# Reshaping a nanobody against a helix-turn-helix protein

The surface this nanobody covers is made of helices and their connecting loops, with charged, aromatic and aliphatic side chains close together. It belongs to the target, a sigma factor-like helix-turn-helix DNA-binding protein from Flavobacteriaceae.

Target sequence: MKTYSYDVPQDIFIRYQKAFEQVLDARHYEILRLRVEDGLGFSEIAKLYGLSTEYIRQCAELTFETLEQTGYVGKRVISK

Starting nanobody: QVKLEESGGGLVQAGGSLRLSCAASERTSSRNEMAWFRQAPGAEREFVAVISGRLQQTYYADSVKGRFTISRDNAKVTVYLQMNNLKREDTAVYFCAVLGAGFRPHDPKSYDYWGQGTQVTVSS

Here is the predicted structure of the unmutated complex.
Amino acid sequence: MKTYSYDVPQDIFIRYQKAFEQVLDARHYEILRLRVEDGLGFSEIAKLYGLSTEYIRQCAELTFETLEQTGYVGKRVISK
Amino acid sequence: QVKLEESGGGLVQAGGSLRLSCAASERTSSRNEMAWFRQAPGAEREFVAVISGRLQQTYYADSVKGRFTISRDNAKVTVYLQMNNLKREDTAVYFCAVLGAGFRPHDPKSYDYWGQGTQVTVSS
Repeated sequence: MKTYSYDVPQDIFIRYQKAFEQVLDARHYEILRLRVEDGLGFSEIAKLYGLSTEYIRQCAELTFETLEQTGYVGKRVISK
Repeated sequence: QVKLEESGGGLVQAGGSLRLSCAASERTSSRNEMAWFRQAPGAEREFVAVISGRLQQTYYADSVKGRFTISRDNAKVTVYLQMNNLKREDTAVYFCAVLGAGFRPHDPKSYDYWGQGTQVTVSS
């Protein structure tokens, strides 16, 4: 089964930060920022918020799908 | 200032359903998360569910998963809580709230605005 990366490249994040703030909710944007700028994993972010790791992962997935609809990002296959 | 008004509470038999509404006054930001909390007599205020603004992503306390559904209508500035298969332990005053600057949605201190509450009583 193929899997996909939901990571937003750092250069794309830096270039389009203002646009991302306009289309995302604050929680979704902050999760994105923590992953891209601070390099935090989903479990680390879940601990910060007192939420499950699965919920944080779902937030990141929805963030990526939202940004993909605007053309800023595309899915990348992770074949392993 | 945001004013919140809950409605839809009442007496219901166990196994029944109830739908709560929370109307916000003017100018509730579509970016703000909104939540339901509840408080039984003699207990601390307990997190029930939260919904994000634009993306409407939801998160539930384990005790209500599968039974309760939070939703919102950003055009009417209204948040709902559909409560199904109600149990006696669901008896409480239910409050809606708007998340402020805090990061922890389970923590009542993260919320800047609160409604007055609406009573839900589940009889046997």

All structures and binding outcomes here are computed, and none has been measured. Numbering is sequential along each chain, and every mutation is in the nanobody.

## Trial 1: Glu33 and Arg54

Tyrosine goes in place of Glu33 in CDR1, and tryptophan in place of Arg54 in CDR2. Glu33 forms a salt bridge with target Arg27, while Arg54 touches target Val23, Leu24 and Asp25.

Where these mutations are made, predicted affinity falls sharply. No reliable bound structure emerges. Losing the salt bridge is a plausible cause, but the bulky tryptophan could also contribute.

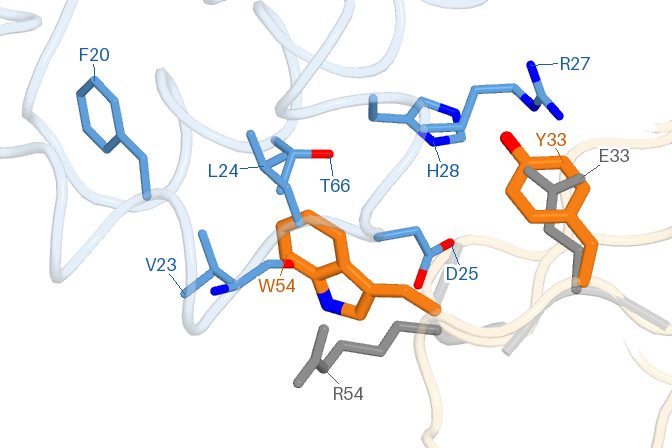
Tyrosine in place of Glu33 and tryptophan in place of Arg54, overlaid on the earlier pose near target Asp25 and Arg27, with old side chains gray, new ones orange and target residues blue. Only one of the repeated predictions is pictured each time, with dashes for its possible hydrogen bonds; the text follows the consensus of the predictions, so the two can differ.

## Trial 2: Gln57 and Leu99

Arginine goes in place of Gln57 in CDR2, and asparagine in place of Leu99 in CDR3. Gln57 hydrogen-bonds to target His28 and rests against target Tyr55, Cys59 and Leu62. Leu99 only grazes target Arg27.

The computed verdict: probably a far worse binder. Its placement is uncertain. Arginine may be too long and charged for glutamine's largely nonpolar surroundings, though neither mutation is tested alone.

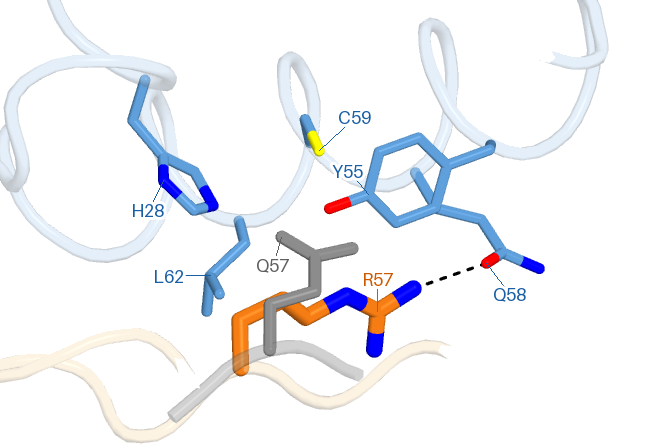
Arginine in place of Gln57, near target His28, Tyr55 and Leu62.

## Trial 3: Leu55

Asparagine goes in place of Leu55, a CDR2 residue lying against target Asp25, His28 and Leu62.

This mutation is likely a major setback, and the model finds no convincing fit. Asparagine is similar in size but polar, which suggests that this patch needs hydrophobic cover.

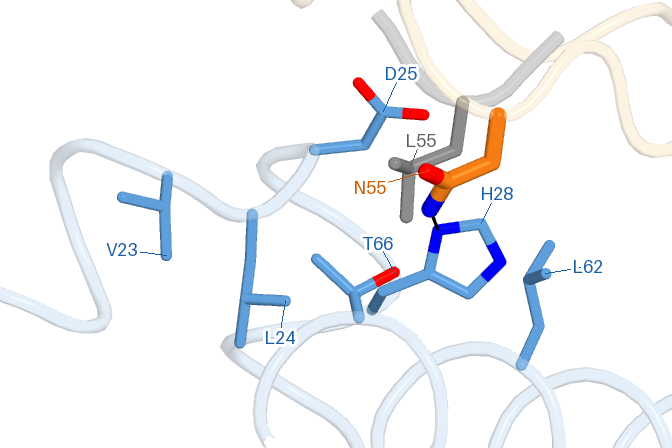
Asparagine in place of Leu55, near target Asp25, His28 and Leu62.

## Trial 4: Arg54

Alanine goes in place of Arg54, whose side chain touches target Val23 and hydrogen-bonds to the backbone of target Leu24.

The mutation is predicted to be neutral for binding and is not kept. Both contacts vanish, but the residue's backbone still bonds to target Asp25. Here the backbone apparently matters more than the side chain.

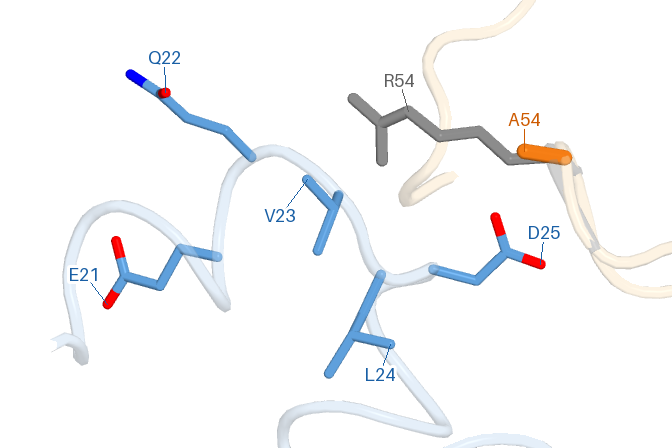
Alanine in place of Arg54, near target Val23, Leu24 and Asp25.

## Trial 5: Tyr59 and Arg104

Glutamine goes in place of Tyr59 in CDR2, and isoleucine in place of Arg104 in CDR3. Tyr59 leans on target Leu51 and Tyr55. Arg104 lies against target Tyr49 and hydrogen-bonds to the target backbone at Lys47 and Leu48.

Carrying both, the binder is expected to attach much less firmly. It has no dependable pose, and either the missing ring or the missing hydrogen-bond donor could be responsible.

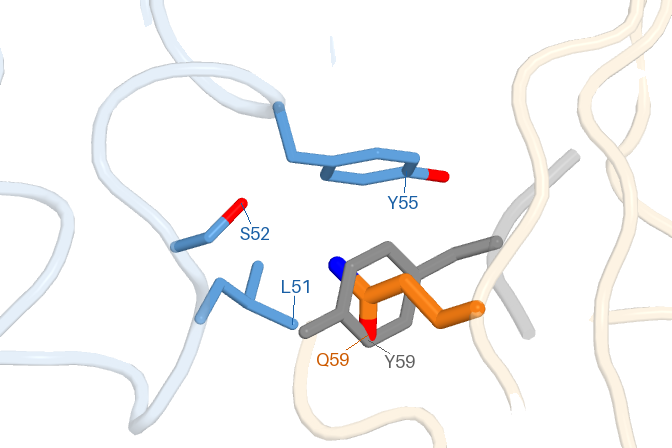
Glutamine in place of Tyr59, near target Leu51 and Tyr55.

## Trial 6: Arg54 and Tyr59

Tyrosine goes in place of Arg54, beside target Val23 to Asp25, and isoleucine in place of Tyr59, which covers target Leu51 and Tyr55.

With these mutations, modelled affinity drops steeply, leaving no trustworthy contacts to inspect. Arg54 tolerates alanine, so suspicion falls on either added bulk there or the loss of the Tyr59 ring.

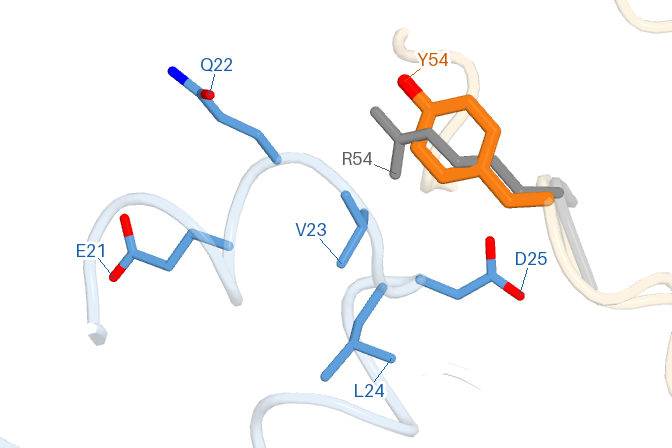
Tyrosine in place of Arg54, near target Val23, Leu24 and Asp25.

## Trial 7: Tyr59 and Arg104

Lysine goes in place of Tyr59, against target Leu51 and Tyr55, and isoleucine in place of Arg104, which reaches target Lys47 to Tyr49.

The prediction reads: probably a much poorer binder. No clear binding mode appears. A charge may suit the Tyr59 site badly, but the isoleucine shared with trial 5 could explain both results.

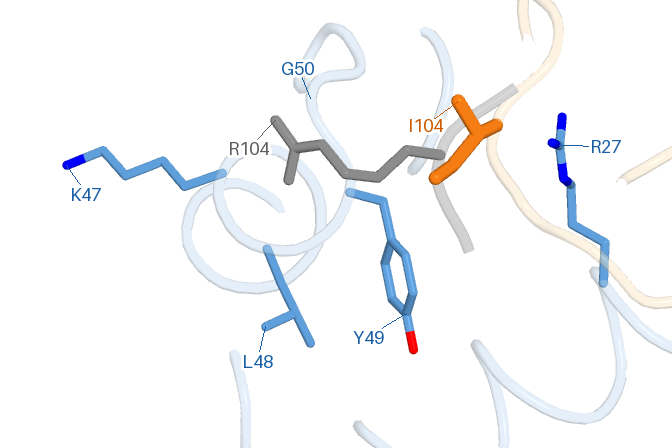
Isoleucine in place of Arg104, near target Lys47, Leu48 and Tyr49.

## Trial 8: Gly53 and Pro105

Aspartate goes in place of both Gly53 in CDR2 and Pro105 in CDR3. The glycine backbone hydrogen-bonds to target Asp25, and the proline sits against target Arg27 and Leu51.

The pair is likely a setback, with an unresolved bound geometry. Asp53 may repel target Asp25, while removing proline may loosen CDR3.

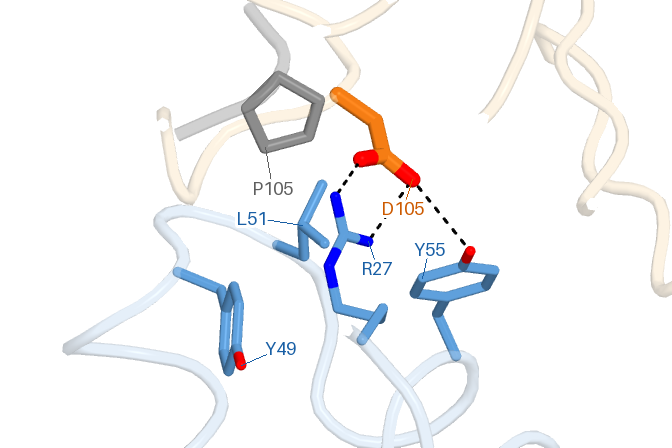
Aspartate in place of Pro105, near target Arg27 and Leu51.

## Trial 9: Phe103 and His106

In CDR3, leucine goes in place of Phe103 and glutamine in place of His106. Phe103 touches target Tyr49 and bonds through its backbone to target Arg27. His106 hydrogen-bonds to the backbone of target Gly50.

Together they are predicted to benefit binding, and this becomes the best design so far. The new residues make the same contacts as the old, so contacts explain neither the gain nor which mutation supplies it.

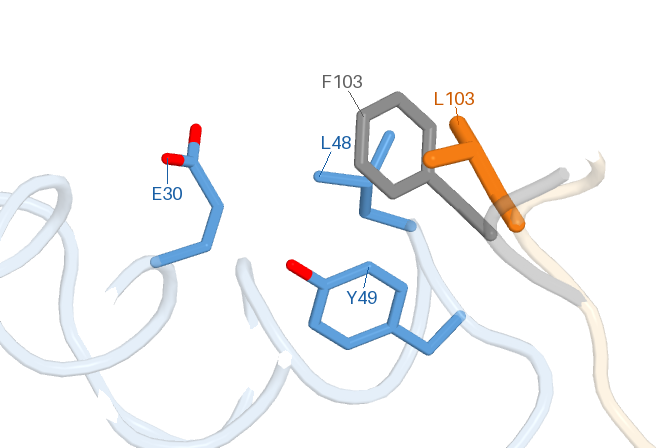
Leucine in place of Phe103, near target Glu30 and Tyr49.

## Trial 10: Gly102 and Lys109

Proline goes in place of Gly102 and serine in place of Lys109. Neither original CDR3 residue touches the target consistently.

Carrying these, the binder is expected to attach more firmly, and both are kept. Pro102 nestles against target Ala26, Arg27 and Glu30, its backbone bonding to that arginine, while Ser109 makes no lasting contact. The binder's Arg31 gains hydrogen bonds to the target backbone at Glu21 and Leu24, although Leu103 leaves target Tyr49 and Pro105 leaves target Arg27. Proline may add surface and stiffen the loop, but serine's share is unknown.

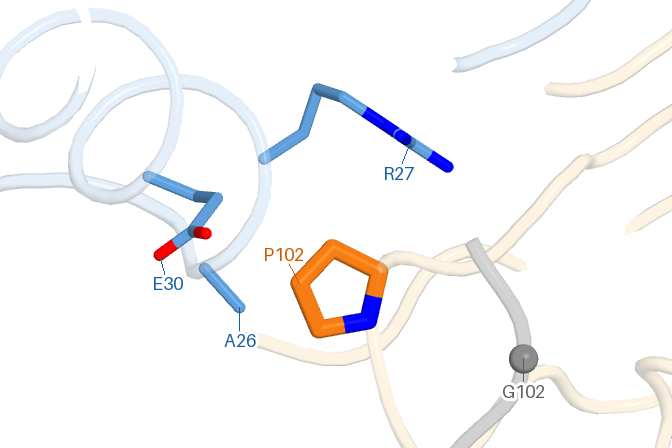
Proline in place of Gly102, near target Ala26, Arg27 and Glu30, with the old binder overlaid on the new pose.

## Trial 11: Glu33 and Leu103

Aspartate goes in place of Glu33 and methionine in place of Leu103. Both old residues hold target Arg27, by a salt bridge and a backbone hydrogen bond respectively.

Where these mutations are made, computed affinity plunges, and the binder cannot be placed reliably. Aspartate keeps the charge but may be too short for the salt bridge. Methionine could also be at fault.

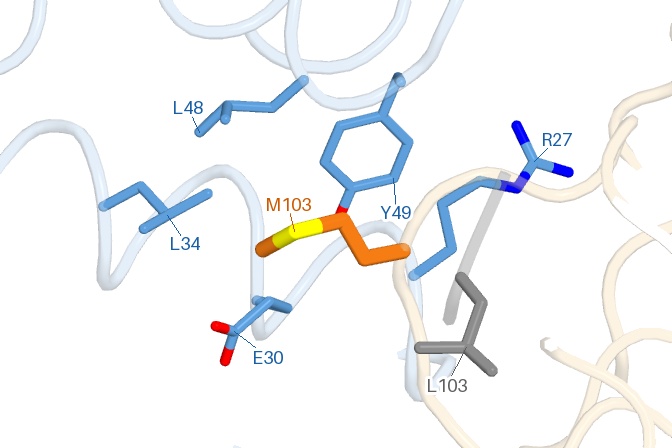
Methionine in place of Leu103, near target Arg27, Glu30 and Tyr49.

## Trial 12: Leu99

Tyrosine goes in place of Leu99, which only brushes target Arg27.

The modelled verdict: probably a worse binder. Tyr99 presses on that arginine and hydrogen-bonds to it, and Arg54 gains a bond to the backbone of target Val23. However, the binder's Ser52 loses its hydrogen bond to target Asp25, and both Ser52 and Leu55 lose their packing there. The new contacts seem to cost more valuable ones.

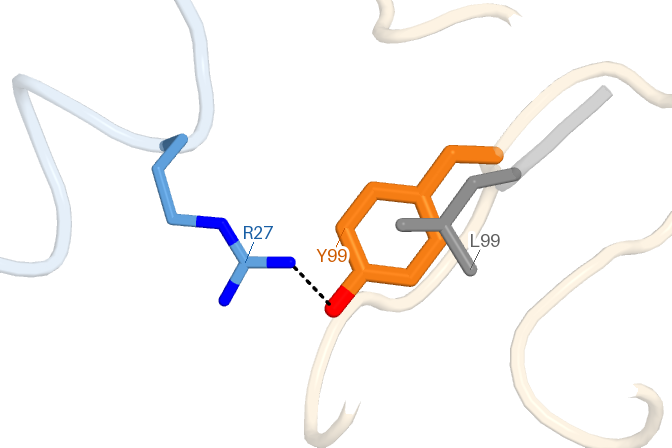
Tyrosine in place of Leu99, near target Arg27.

## Trial 13: Gly53 and Leu99

Serine goes in place of Gly53, whose backbone bonds to target Asp25, and arginine in place of Leu99, at the edge of target Arg27.

This pair is likely a large setback, and it yields no credible complex. Position 53 may lack room for a side chain, or the two arginines may repel each other.

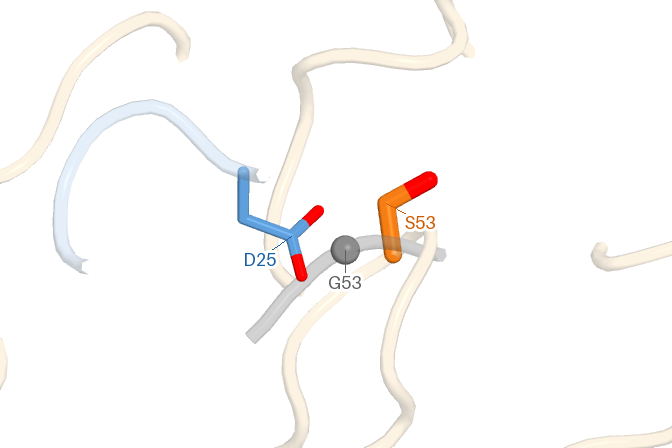
Serine in place of Gly53, near target Asp25.

## Trial 14: Arg54 and Tyr59

Tyrosine in place of Arg54 and isoleucine in place of Tyr59 return, on the best design so far. Arg54 now forms a salt bridge with target Asp25 and bonds to the target backbone at Gln22 and Leu24. Tyr59 still covers target Leu51 and Tyr55.

The pair is predicted to be highly detrimental to binding, again without a settled pose. The CDR3 changes apparently cannot compensate for it.

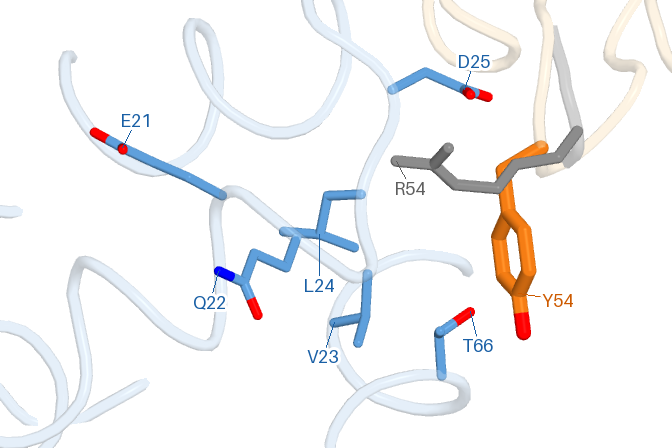
Tyrosine in place of Arg54, near target Gln22, Leu24 and Asp25.

## Trial 15: Leu55 and Tyr59

Phenylalanine goes in place of Leu55, against target Asp25, His28 and Leu62, and asparagine in place of Tyr59, against target Leu51 and Tyr55.

Carrying both, the binder is expected to attach less firmly. Phe55 additionally reaches target Leu24 and Thr66, but Asn59 scarcely meets the tyrosine's partners, and the binder's Ser52 lets go of target Asp25. These losses probably outweigh the added packing.

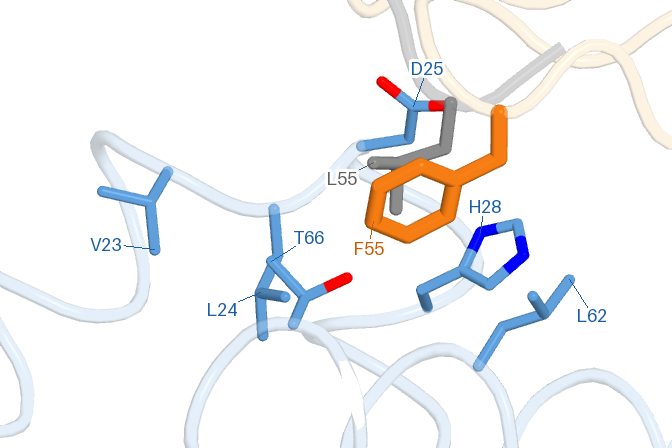
Phenylalanine in place of Leu55, near target Leu24, His28, Leu62 and Thr66.

## Trial 16: Tyr59

Histidine goes in place of Tyr59, over target Leu51 and Tyr55.

With this mutation, predicted affinity declines. Histidine touches both partners, though the binder's Ser52 no longer rests against target Asp25. A smaller, more polar ring probably covers the hydrophobic patch less well.

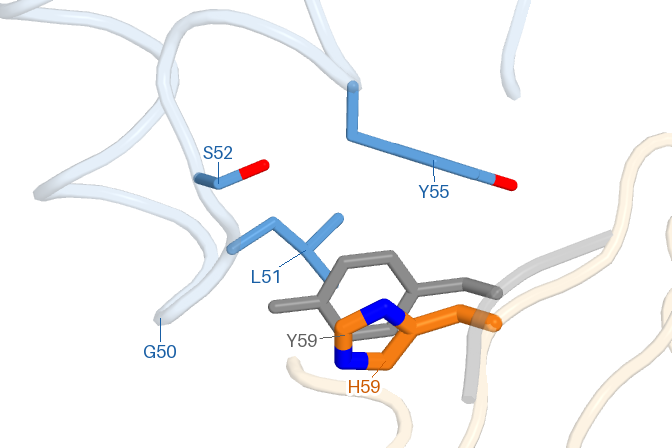
Histidine in place of Tyr59, near target Leu51 and Tyr55.

## Trial 17: Ser110

Aspartate goes in place of Ser110, a CDR3 residue without persistent target contact.

This mutation is likely an improvement, and it is kept. Asp110 also stays off the target. Pro105 regains contact with target Arg27, while Arg104 loses its bonds to target Lys47 and Leu48. These shifts do not clearly explain the gain, which may arise from loop shape or overall charge.

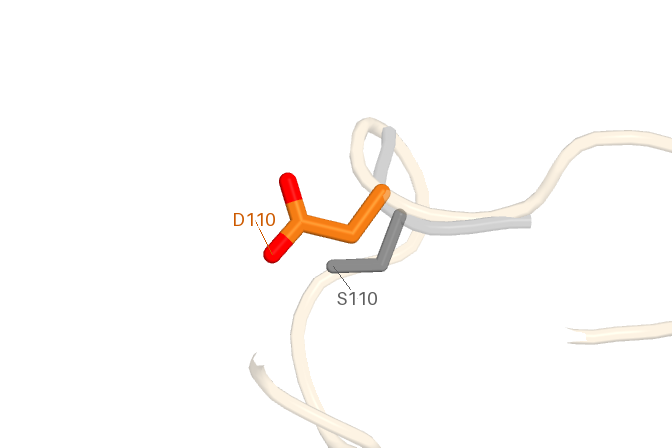
Aspartate in place of Ser110, with no target residue near enough to draw.

## What the target wants

The best design overall carries Pro102, Leu103, Gln106, Ser109 and Asp110, all in CDR3. It is predicted to bind far better than the start, with moderate confidence in the modelled interface.

Final sequence: QVKLEESGGGLVQAGGSLRLSCAASERTSSRNEMAWFRQAPGAEREFVAVISGRLQQTYYADSVKGRFTISRDNAKVTVYLQMNNLKREDTAVYFCAVLGAPLRPQDPSDYDYWGQGTQVTVSS

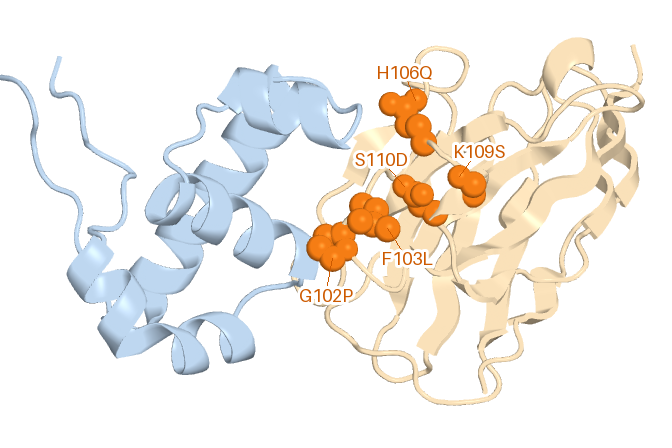
The final complex, with the target pale blue, the binder pale orange and the mutated side chains as orange spheres.

The predictions favor a binder that holds target Asp25 with CDR2, through the Ser52 hydroxyl and the backbone of residues 53 to 55. Alongside, they favor hydrophobic Leu55 and neutral, hydrogen-bonding Gln57 at target His28 and Leu62, plus the large Tyr59 ring over target Leu51 and Tyr55. Arg54's side chain appears dispensable, at least in the starting design.

Around target Arg27, they favor the long, acidic Glu33 and a CDR3 with prolines at 102 and 105. Arg31 and Gln106 add hydrogen bonds to the target backbone, and Asp110 seems to help indirectly.

They disfavor polar asparagine at 55, bulky tyrosine at 99, replacing Tyr59, and changes that pull the binder's Ser52 from target Asp25. The case for preserving Glu33, Gly53, Gln57, Arg104 and Pro105 is less certain, because it rests on paired mutations.